Target, a VOC family protein (possibly one domain of it), numbered sequentially: MKAKVKQIECVYIPITNPYESADWYQRNLGLELINPVTEDQVQLRIGDNQAIFLIKTKEKTTLNYIEVGGTEMSALTLEVTNIEEIYYNMKTNGVRIEGINETDGCGDFFEVFDPDGNKISIWGGWK
Starting binder, a nanobody (VHH), also numbered sequentially along the chain shown: QVQLQESGGGLVQAGGSLRLSCAASGRTFSLNHMAWFRQTPGKEREFVAAIRLATGETLYADSVKGRLTISRGNAKNTVSLQMNVLKPDDTAVYYCAALSLLGSYKEVYWGQGTQVTVSS

The predicted pose of the binder on its target:
């Protein structure tokens, strides 16, 4: 068997309040828990074989980073189904949304911020 | 900035074949996908095919399935569109597109287009 990486197994996102963040991710991104929420972490399923883990940190931090040109970047882009419905649901829930780009055929984009300020890019896929 | 250069358009008889190519240059490190669209006068631009640059995974419009094939080219950030069994209805300007999904580089880039004309 050839030695190589198979896939991303999971992504870890720093958070401060596991119960609040679990509710946010489930309500706004349609993700499902793998296991019950604990005081230290949340485990969310993506598809059949990937996960997002939310990990409580000692000090508040985010995955956001500054690239060499000075722009704050998100570390994740999530492809979603029915991006229009997700957008409206998030807006109704008071989610901070930026960077809206509605394009025919190339898929819509926007960026959102979770309760701790982690920047996440949302893409609707090719139409 | 990313610049796209299409090539390979032209005139071909119905039933014939044509191969389009598109190369991306410039600040290409953030490109995730490349795609082909087409447009006839008076109509909206129509999705044809897309390819995920990292994996080669493809997506096709139903109207072109089985006749048109998108693939990654030999050079980095290059794609081609193999067009077989061409019909007069395939006549259009074909545009290359490139998509970045990376933070502030979340952008769509378009080529100038190349004309494909299929005569009956």
């Amino acid at each position: 068997m050839k030695a190589k990486v198979k896939q991303i197994e999971c992504v870890y996102i720093p958070i401060t309040n596991p119960y609040e963040s679990a509710d946010w991710y489930q309500r706004n991104l349609g993700l499902e828990l793998i296991n019950p929420v604990t005081e230290d972490q949340v485990q969310l399923r993506i598809g059949d074989n990937q996960a997002i883990f939310l990990i409580k940190t000692k000090e508040k931090t985010t995955l956001n980073y500054i690239e060499v040109g000075g722009t704050e970047m998100s570390a994740l882009t999530l492809e979603v189904t029915n991006i229009e419905e997700i957008y409206y649901n998030m807006k109704t829930n008071g989610v901070r949304i930026e960077g809206i780009n509605e394009t025919d055929g190339c898929g819509d984009f926007f960026e959102v911020f979770d309760p701790d300020g982690n920047k996440i890019s949302i893409w609707g896929g090719w139409k | 900035q990313v610049q796209l250069q299409e090539s390979g358009g032209g005139l071909v008889q119905a039933g014939g074949s044509l191969r389009l190519s598109c190369a991306a240059s410039g600040r290409t490190f953030s490109l995730n996908h490349m795609a082909w669209f087409r447009q006839t006068p008076g109509k909206e631009r129509e999705f044809v095919a897309a390819i995920r640059l990292a994996t080669g995974e493809t997506l096709y419009a139903d109207s072109v399935k089985g006749r048109l094939t998108i693939s990654r080219g030999n050079a980095k950030n290059t794609v081609s569109l193999q067009m077989n069994v061409l019909k007069p209805d395939d006549t259009a300007v074909y545009y290359c597109a490139a998509l970045s999904l990376l933070g502030s580089y979340k952008e769509v880039y378009w080529g100038q287009g190349t004309q494909v004309t299929v005569s009956s």
Everything below, structures and binding outcomes alike, comes from computed predictions; none of it was measured in an assay.

Q: The starting design is the first template. What does the variant p.Phe29Asp + p.Lys106His do, with one swap in CDR1 and one in CDR3?

A: The predicted effect is strongly positive, and this variant becomes the template. Residue 29 has no lasting contact with the target before or after its swap. At 106, the lysine lies against the target's Phe109, and the histidine reaches both Phe109 and Thr103. Elsewhere, the backbone of the binder's Gly103 now hydrogen-bonds to the target's Ser121, and Ser104 bonds to the backbone of the target's Ser74, while His33 gives up its hydrogen bond to Trp126. An aromatic ring may suit the side of Phe109 better than a long charged chain, but the two swaps came together, so neither can be credited alone.

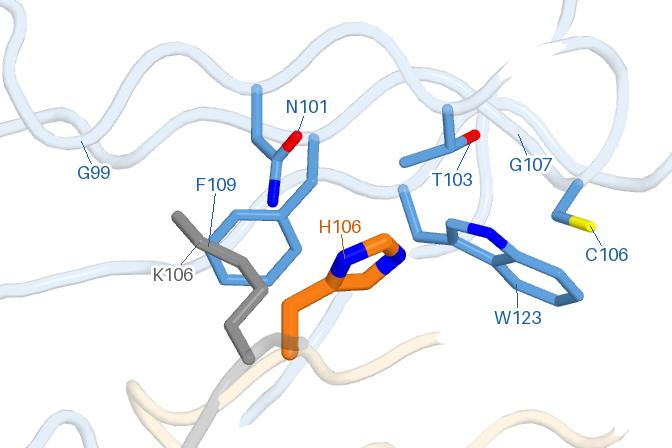
Close-up of p.Lys106His, with the old side chain in gray, the new one in orange and target residues including Thr103 and Phe109 in blue. Throughout, dashed lines are the polar contacts of just the one model drawn; only those that persist from model to model count as bonds in the text.

Q: Ser104 sits in CDR3, among the target's Met73, Ser74 and Glu111. How does p.Ser104Asn fare?

A: Predicted binding is reduced, so the template stays. The serine touches Met73 and hydrogen-bonds to Glu111 and to the backbone of Ser74. The asparagine keeps Met73 and bonds to Ser74 and the backbone of Glu72, but its bond to Glu111 is gone. The neighboring Tyr105 also loses its contacts with the target's Glu67 and Thr71. Asparagine is polar too, so polarity alone is not enough here; its larger size may be what disturbs the neighbors.

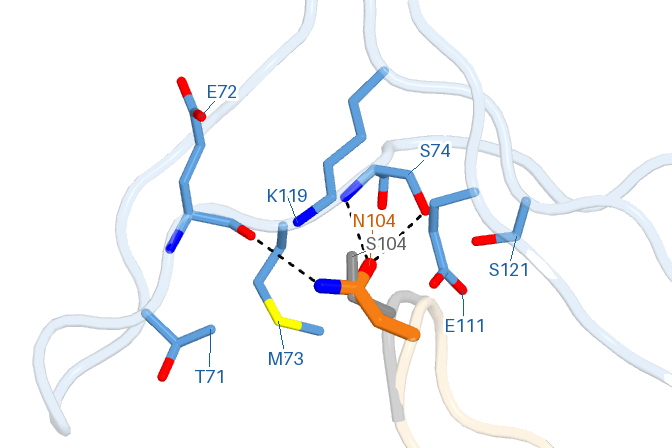
Close-up of p.Ser104Asn beside the target's Glu72, Met73, Ser74 and Glu111.

Q: What follows from p.His33Asn + p.Ala97Pro, which pairs a CDR1 position facing the target's tryptophans with one at the start of CDR3?

A: Predicted binding is unchanged, and the template is kept. His33 rests on the target's Trp123 and Trp126, whereas the asparagine touches only Trp126. Ala97 is barely in reach of Cys106, and the proline makes fuller contact with it. A small loss at one position may be offset by a small gain at the other, but the pair was not separated, so this remains a guess.

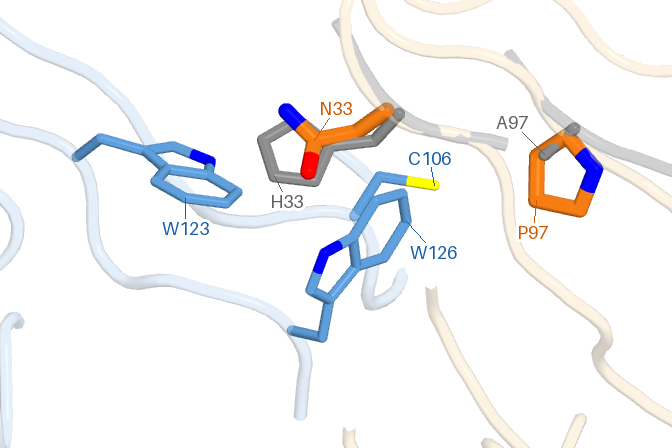
Close-up of p.His33Asn + p.Ala97Pro near the target's Cys106, Trp123 and Trp126.

Q: Gly103, in CDR3, has no side chain and meets the target through its backbone. What does p.Gly103Thr do?

A: It is expected to be a much weaker binder, and the template does not change. The glycine's backbone hydrogen bond to the target's Ser121 disappears. In its place, the threonine side chain bonds to the backbone of Ser74 and touches Ser74 and Leu76. That displaces the binder's own Ser104 from its bond to the Ser74 backbone, and Leu59 and His106 lose contacts as well. The likely reason is size: the added side chain takes up room that the glycine left free.

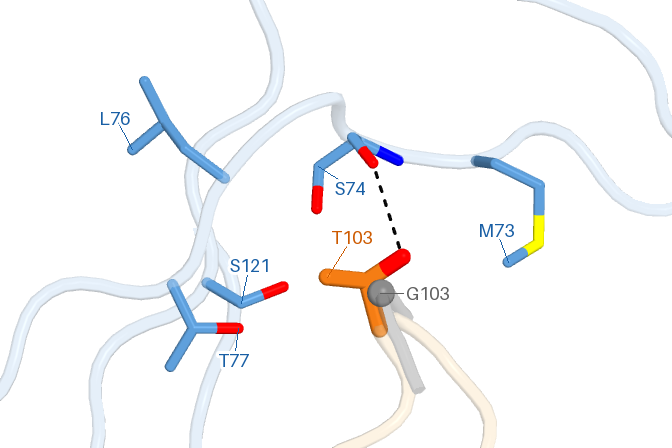
Close-up of p.Gly103Thr near the target's Met73, Ser74, Leu76 and Ser121.

Q: Four positions change at once in p.Ala50Arg + p.Arg52Tyr + p.Leu99Ile + p.Leu101Arg. The first two are in CDR2 and the others in CDR3. How does the variant compare with the template?

A: Predicted binding is greatly reduced, and the template stands. Beforehand, Ala50 and Leu99 lie on the target's Trp126, Leu99 and Leu101 on Trp123, and Arg52 is only just near Glu79. Afterwards the model does not settle on a reliable placement, so no new contacts can be described. Putting charged arginines where small or greasy side chains met tryptophan is a plausible cause, though the four swaps cannot be told apart.

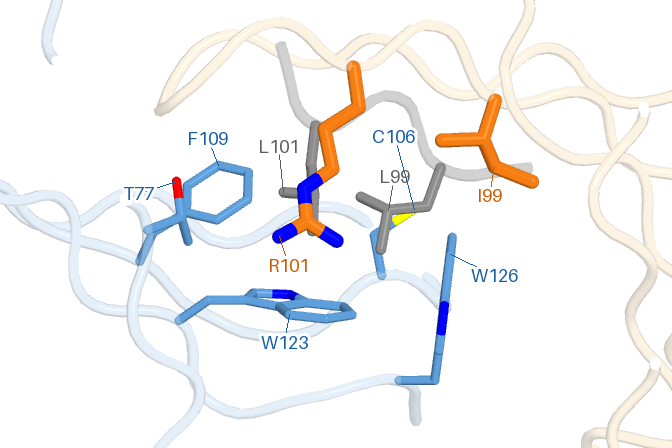
Close-up of p.Leu99Ile and p.Leu101Arg near the target's Phe109, Trp123 and Trp126.

Q: What does p.Gly103Ala + p.Ser104Val, a pair of neighboring swaps in CDR3, do to the template?

A: The predicted effect is negative, and the pair is not carried forward. The backbone bond from residue 103 to the target's Ser121 is lost, with the alanine touching Met73 instead. At 104, the serine's hydrogen bonds to Glu111 and the Ser74 backbone vanish, since a valine side chain cannot form them; it merely rests against Met73, Glu111 and Lys119. Losing polar partners probably costs more than the added greasy contact returns, but the two swaps' shares are unknown.

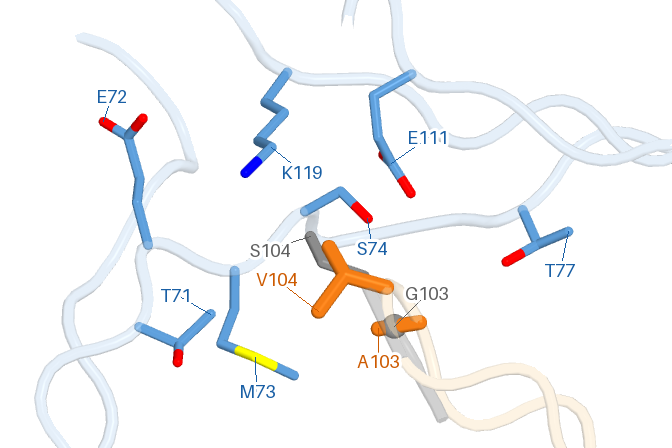
Close-up of p.Gly103Ala + p.Ser104Val near the target's Met73, Ser74, Glu111 and Lys119.

Q: Leu59, in CDR2, lies against the target's Trp126. What does p.Leu59Tyr change?

A: Very little: predicted binding is unchanged, and the template keeps its leucine. Both side chains lie on Trp126, and no other contact shifts. Leucine is greasy and tyrosine aromatic, and either kind of surface can reasonably sit against a tryptophan.

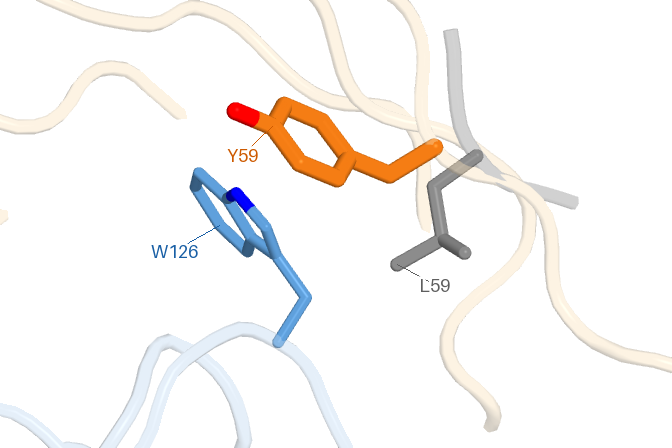
Close-up of p.Leu59Tyr beside the target's Trp126.

Q: How does the template respond to p.Leu99Phe + p.Leu101Ile + p.Leu102Phe + p.Ser104Arg, four swaps within CDR3?

A: This is expected to be a much weaker binder, so the template remains. In the template, Leu99 and Leu101 rest on the target's Trp123, Leu99 also meets Trp126, Leu102 only grazes Met73, and Ser104 hydrogen-bonds to Glu111 and the Ser74 backbone. The variant has no placement the model is sure of, which leaves its contacts unknown. Several larger side chains arriving together may overfill the site, but no single swap can be blamed.

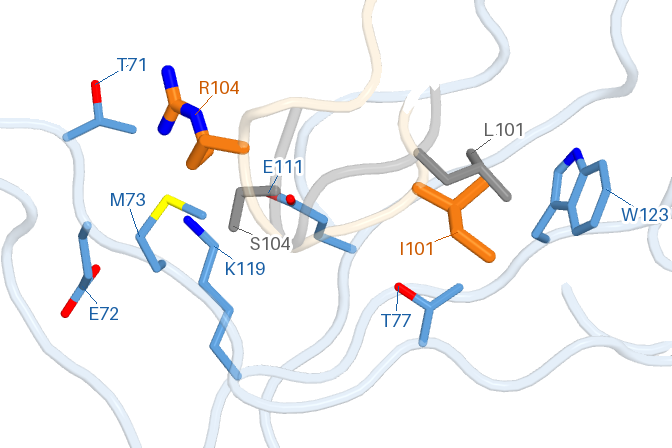
Close-up of p.Leu101Ile and p.Ser104Arg near the target's Met73, Glu111, Lys119 and Trp123.

Q: Residue 106 of CDR3, now a histidine, lies over the target's Thr103 and Phe109. What comes of p.His106Met?

A: Predicted binding is improved, and methionine enters the template. The new side chain keeps both of the histidine's contacts and adds Asn101, while the binder's Leu101 now also touches Phe109. Because this swap was made alone, the gain belongs to it. A flexible, uncharged, greasy chain probably suits the surface around Phe109.

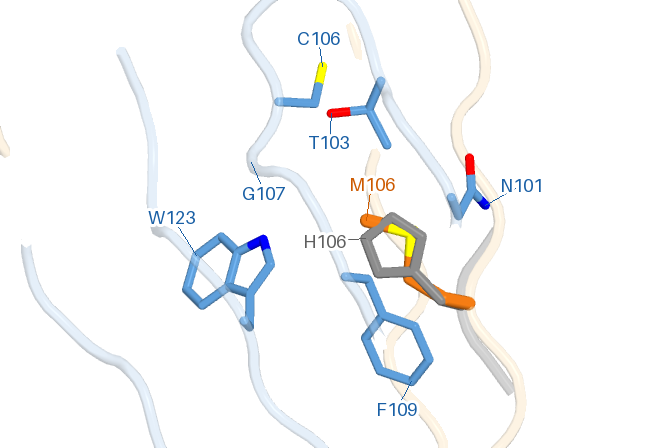
Close-up of p.His106Met near the target's Asn101, Thr103 and Phe109.

Q: Ala54 is in CDR2, with no lasting contact with the target. What does p.Ala54Ile do?

A: Predicted binding is unchanged, and the template stays as it is. The isoleucine finds no steady partner on the target either. Ser104 loses a hydrogen bond to the target's Lys119, with no visible cost in the prediction. A position this far from the target can be expected to have little direct influence.

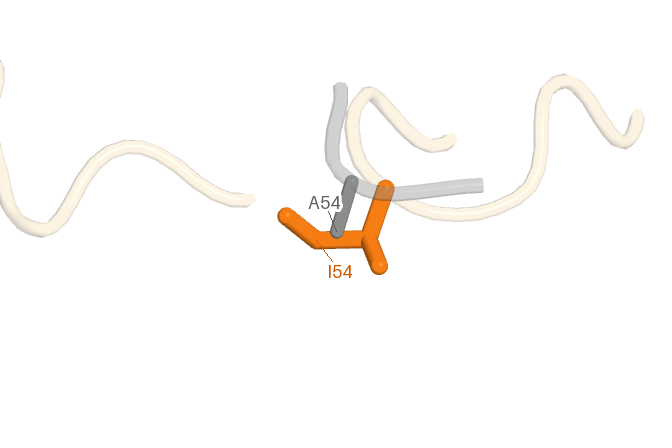
Close-up of p.Ala54Ile, where no target residue is close enough to be drawn.

Q: What about the next position in CDR2, with p.Thr55Ser?

A: Again the prediction barely moves: the variant is rated level with the template, which is retained. Neither the threonine nor the serine holds any contact with the target, and nothing changes elsewhere. The two side chains are also alike, both small and carrying a hydroxyl group.

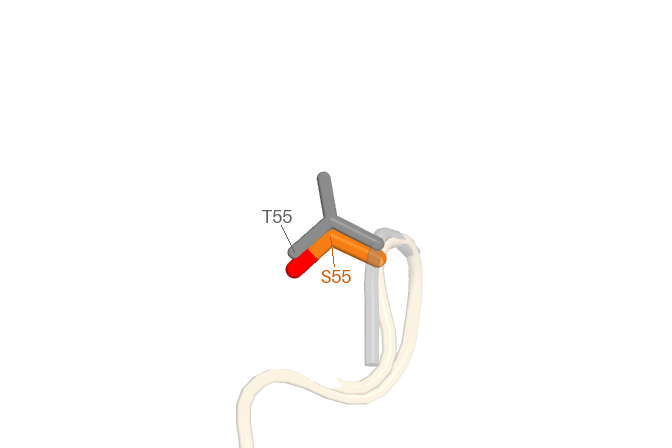
Close-up of p.Thr55Ser, where no target residue is close enough to be drawn.

Q: Ala50 is a small CDR2 residue against the target's Trp126. What does p.Ala50Tyr do there?

A: Predicted binding falls sharply, so the alanine stays in the template. The tyrosine still touches Trp126, and His33 gains a hydrogen bond to it. However, the binder's Phe47 and Leu59 both lose their contact with that same tryptophan, and Ser104 loses its bond to Lys119. The bulky ring has probably pushed its neighbors off a surface they had shared.

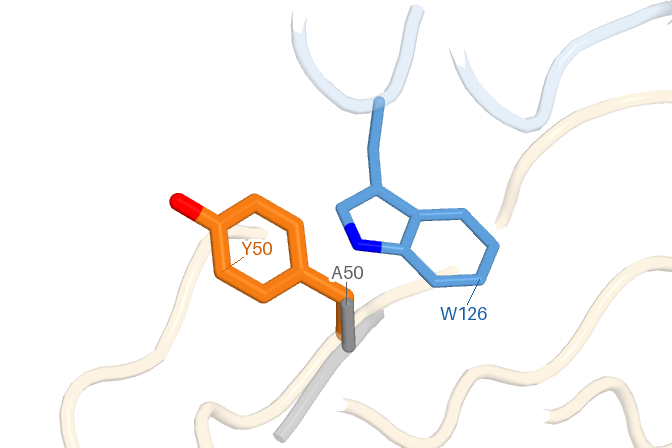
Close-up of p.Ala50Tyr beside the target's Trp126.

Q: How does p.Arg52Asn + p.Glu107Tyr, one swap in CDR2 and one in CDR3, compare with the template?

A: The predicted effect is strongly negative, and neither swap is adopted. Arg52 is only marginally near the target's Glu79, and the asparagine has no lasting contact. Residue 107 has none before or after. Ser104 gains a bond to the backbone of Glu72, while Phe47 loses Lys127. These small shifts do not explain so large a drop, and the pair leaves open which swap is responsible.

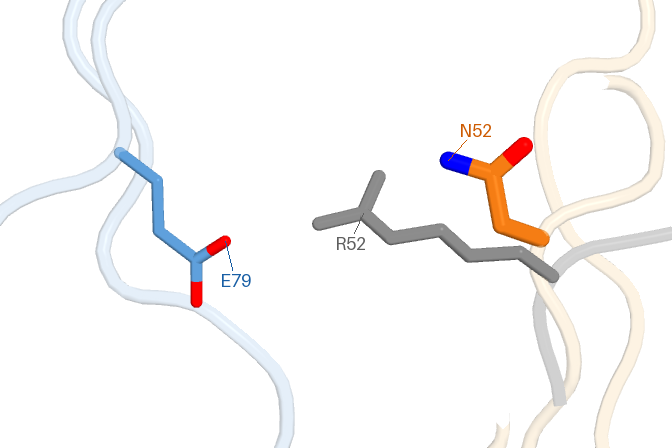
Close-up of p.Arg52Asn near the target's Glu79.

Q: The variant p.Arg52Asn + p.Ala54Ile + p.Leu99Ile + p.Ser100Thr has two swaps in CDR2 and two in CDR3. What is its effect?

A: It is expected to be a stronger binder, and all four swaps join the template. Only residue 99 touches the target directly: the leucine lies on Trp123 and Trp126, and the isoleucine adds Cys106. Ser104 also gains a bond to the backbone of Glu72, while Met106 loses its side-chain contact with Asn101. The greasy contact at 99 may help, but the credit belongs to the group. Asn52 now sits in an improved variant, so it is unlikely to have caused the previous drop by itself.

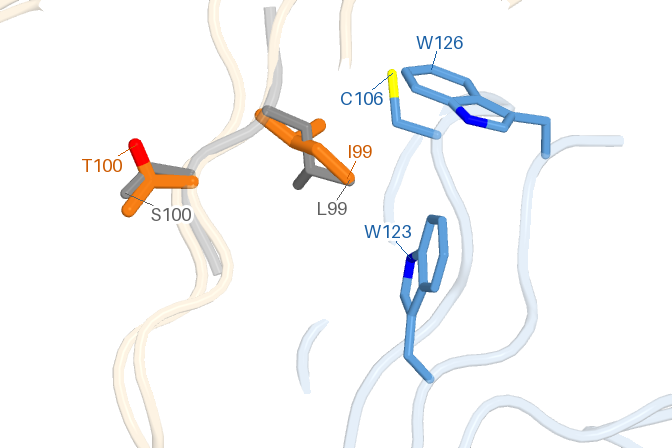
Close-up of p.Leu99Ile + p.Ser100Thr near the target's Cys106, Trp123 and Trp126.

Q: What happens with p.Ile99Leu + p.Met106Pro, which restores the earlier leucine and puts a proline at 106?

A: Predicted binding is greatly reduced, and the template is unchanged. The leucine keeps Trp123 and Trp126 but loses Cys106. At 106, the methionine's backbone hydrogen bond to the target's Asn101 goes, as does its contact with Thr103, leaving the proline only Phe109. Proline has no backbone hydrogen to donate and is rigid, so it is the likelier culprit, though the pair does not prove it.

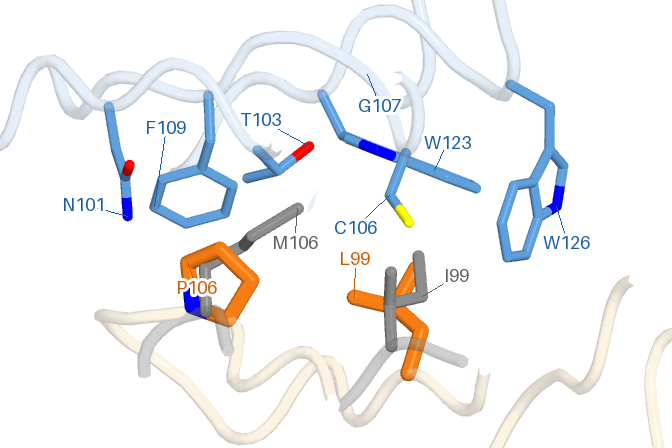
Close-up of p.Ile99Leu + p.Met106Pro near the target's Asn101, Thr103, Cys106 and Phe109.

Q: Tyr105, in CDR3, meets the target's Glu67, Thr71 and Met73. What does p.Tyr105His do?

A: The variant is predicted to bind less well, and the tyrosine stays. It hydrogen-bonds to Glu67 and Thr71 and lies against Met73. The histidine still touches Thr71 and Met73, but both hydrogen bonds and all contact with Glu67 are gone. The smaller ring probably cannot cover as much of this patch.

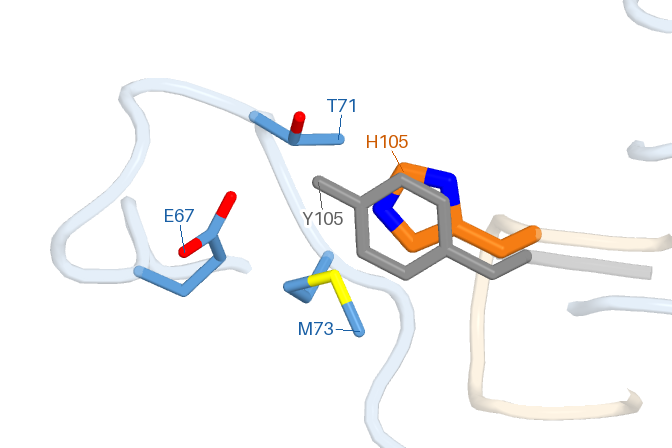
Close-up of p.Tyr105His near the target's Glu67, Thr71 and Met73.

Q: Val108, near the end of CDR3, touches the target's Thr103 and Cys106. What is the result of p.Val108Leu?

A: The predicted effect is strongly negative, and the template keeps its valine. The leucine touches the same two residues, so the damage shows elsewhere: the binder's Arg45 loses its salt bridge with the target's Asp104, and Leu59 comes away from Trp126. Both side chains are greasy, which makes the leucine's extra bulk the probable problem.

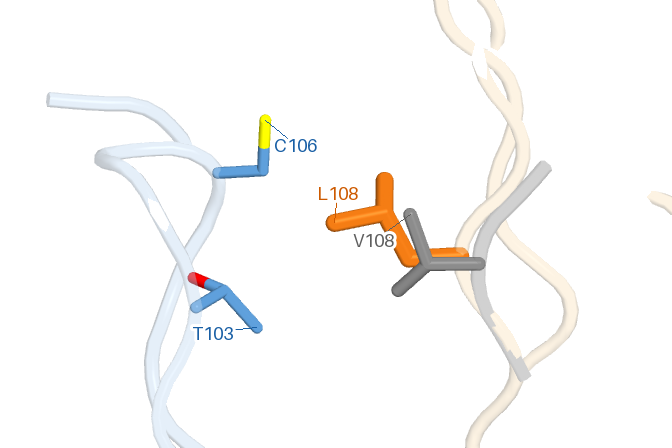
Close-up of p.Val108Leu near the target's Thr103 and Cys106.

Q: Position 106 again: what does p.Met106Trp do?

A: Predicted binding is reduced, and methionine remains. The tryptophan touches Asn101, Thr103, Phe109 and Trp123, which is more of the target than the methionine side chain reaches. Yet the backbone bond to Asn101 is lost, and Val108 gives up Thr103. More contact is therefore not better here, perhaps because so large a side chain disturbs the loop around it.

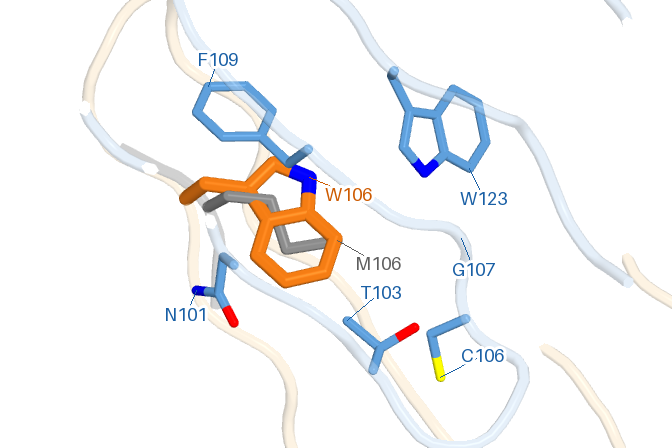
Close-up of p.Met106Trp near the target's Asn101, Thr103, Phe109 and Trp123.

The best design overall is the last template, the starting sequence plus p.Phe29Asp + p.Arg52Asn + p.Ala54Ile + p.Leu99Ile + p.Ser100Thr + p.Lys106Met, and it is predicted to bind far better than the start: QVQLQESGGGLVQAGGSLRLSCAASGRTDSLNHMAWFRQTPGKEREFVAAINLITGETLYADSVKGRLTISRGNAKNTVSLQMNVLKPDDTAVYYCAAITLLGSYMEVYWGQGTQVTVSS

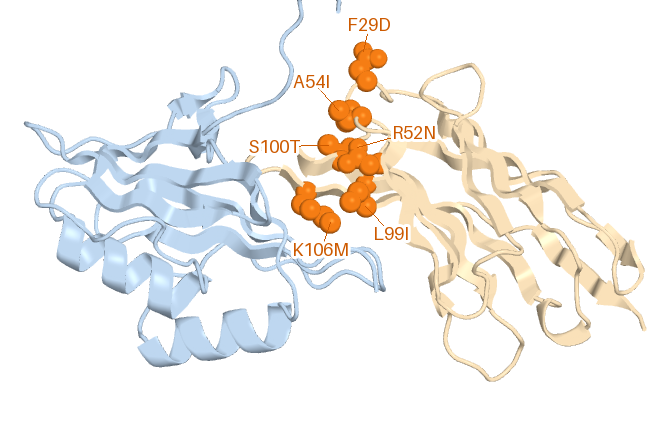
The whole final complex, with the target in pale blue, the binder in pale orange and the side chains that differ from the start as orange spheres.

What does this target want from a binder? The predictions favor a greasy surface over its Trp123, Trp126 and Phe109, supplied by binder residues 59, 99 and 101. Position 59 accepts leucine or tyrosine. Position 99 does well with isoleucine, though only as part of a group. Position 50 also faces Trp126 but favors a small alanine, since tyrosine there is costly.

The tip of CDR3 needs more precision. Position 103 favors glycine, whose backbone reaches Ser121; both larger residues tried there lose that bond. Position 104 favors serine, small and polar, beside Ser74 and Glu111. Position 105 favors tyrosine, which bonds to Glu67 and Thr71. At 106, methionine is preferred to histidine and tryptophan, and proline looks risky. At 108, valine is favored over the bulkier leucine.

The main thing to avoid is bulk in these tight places, even when it adds contacts. Charge against the tryptophans is also doubtful, though it was tried only among other swaps. A single contact is a poor guide: the hydrogen bond from His33 to Trp126 is lost in one improved variant and returns in several weaker ones. Positions 54 and 55 tolerate the swaps tried alone and offer little direct leverage.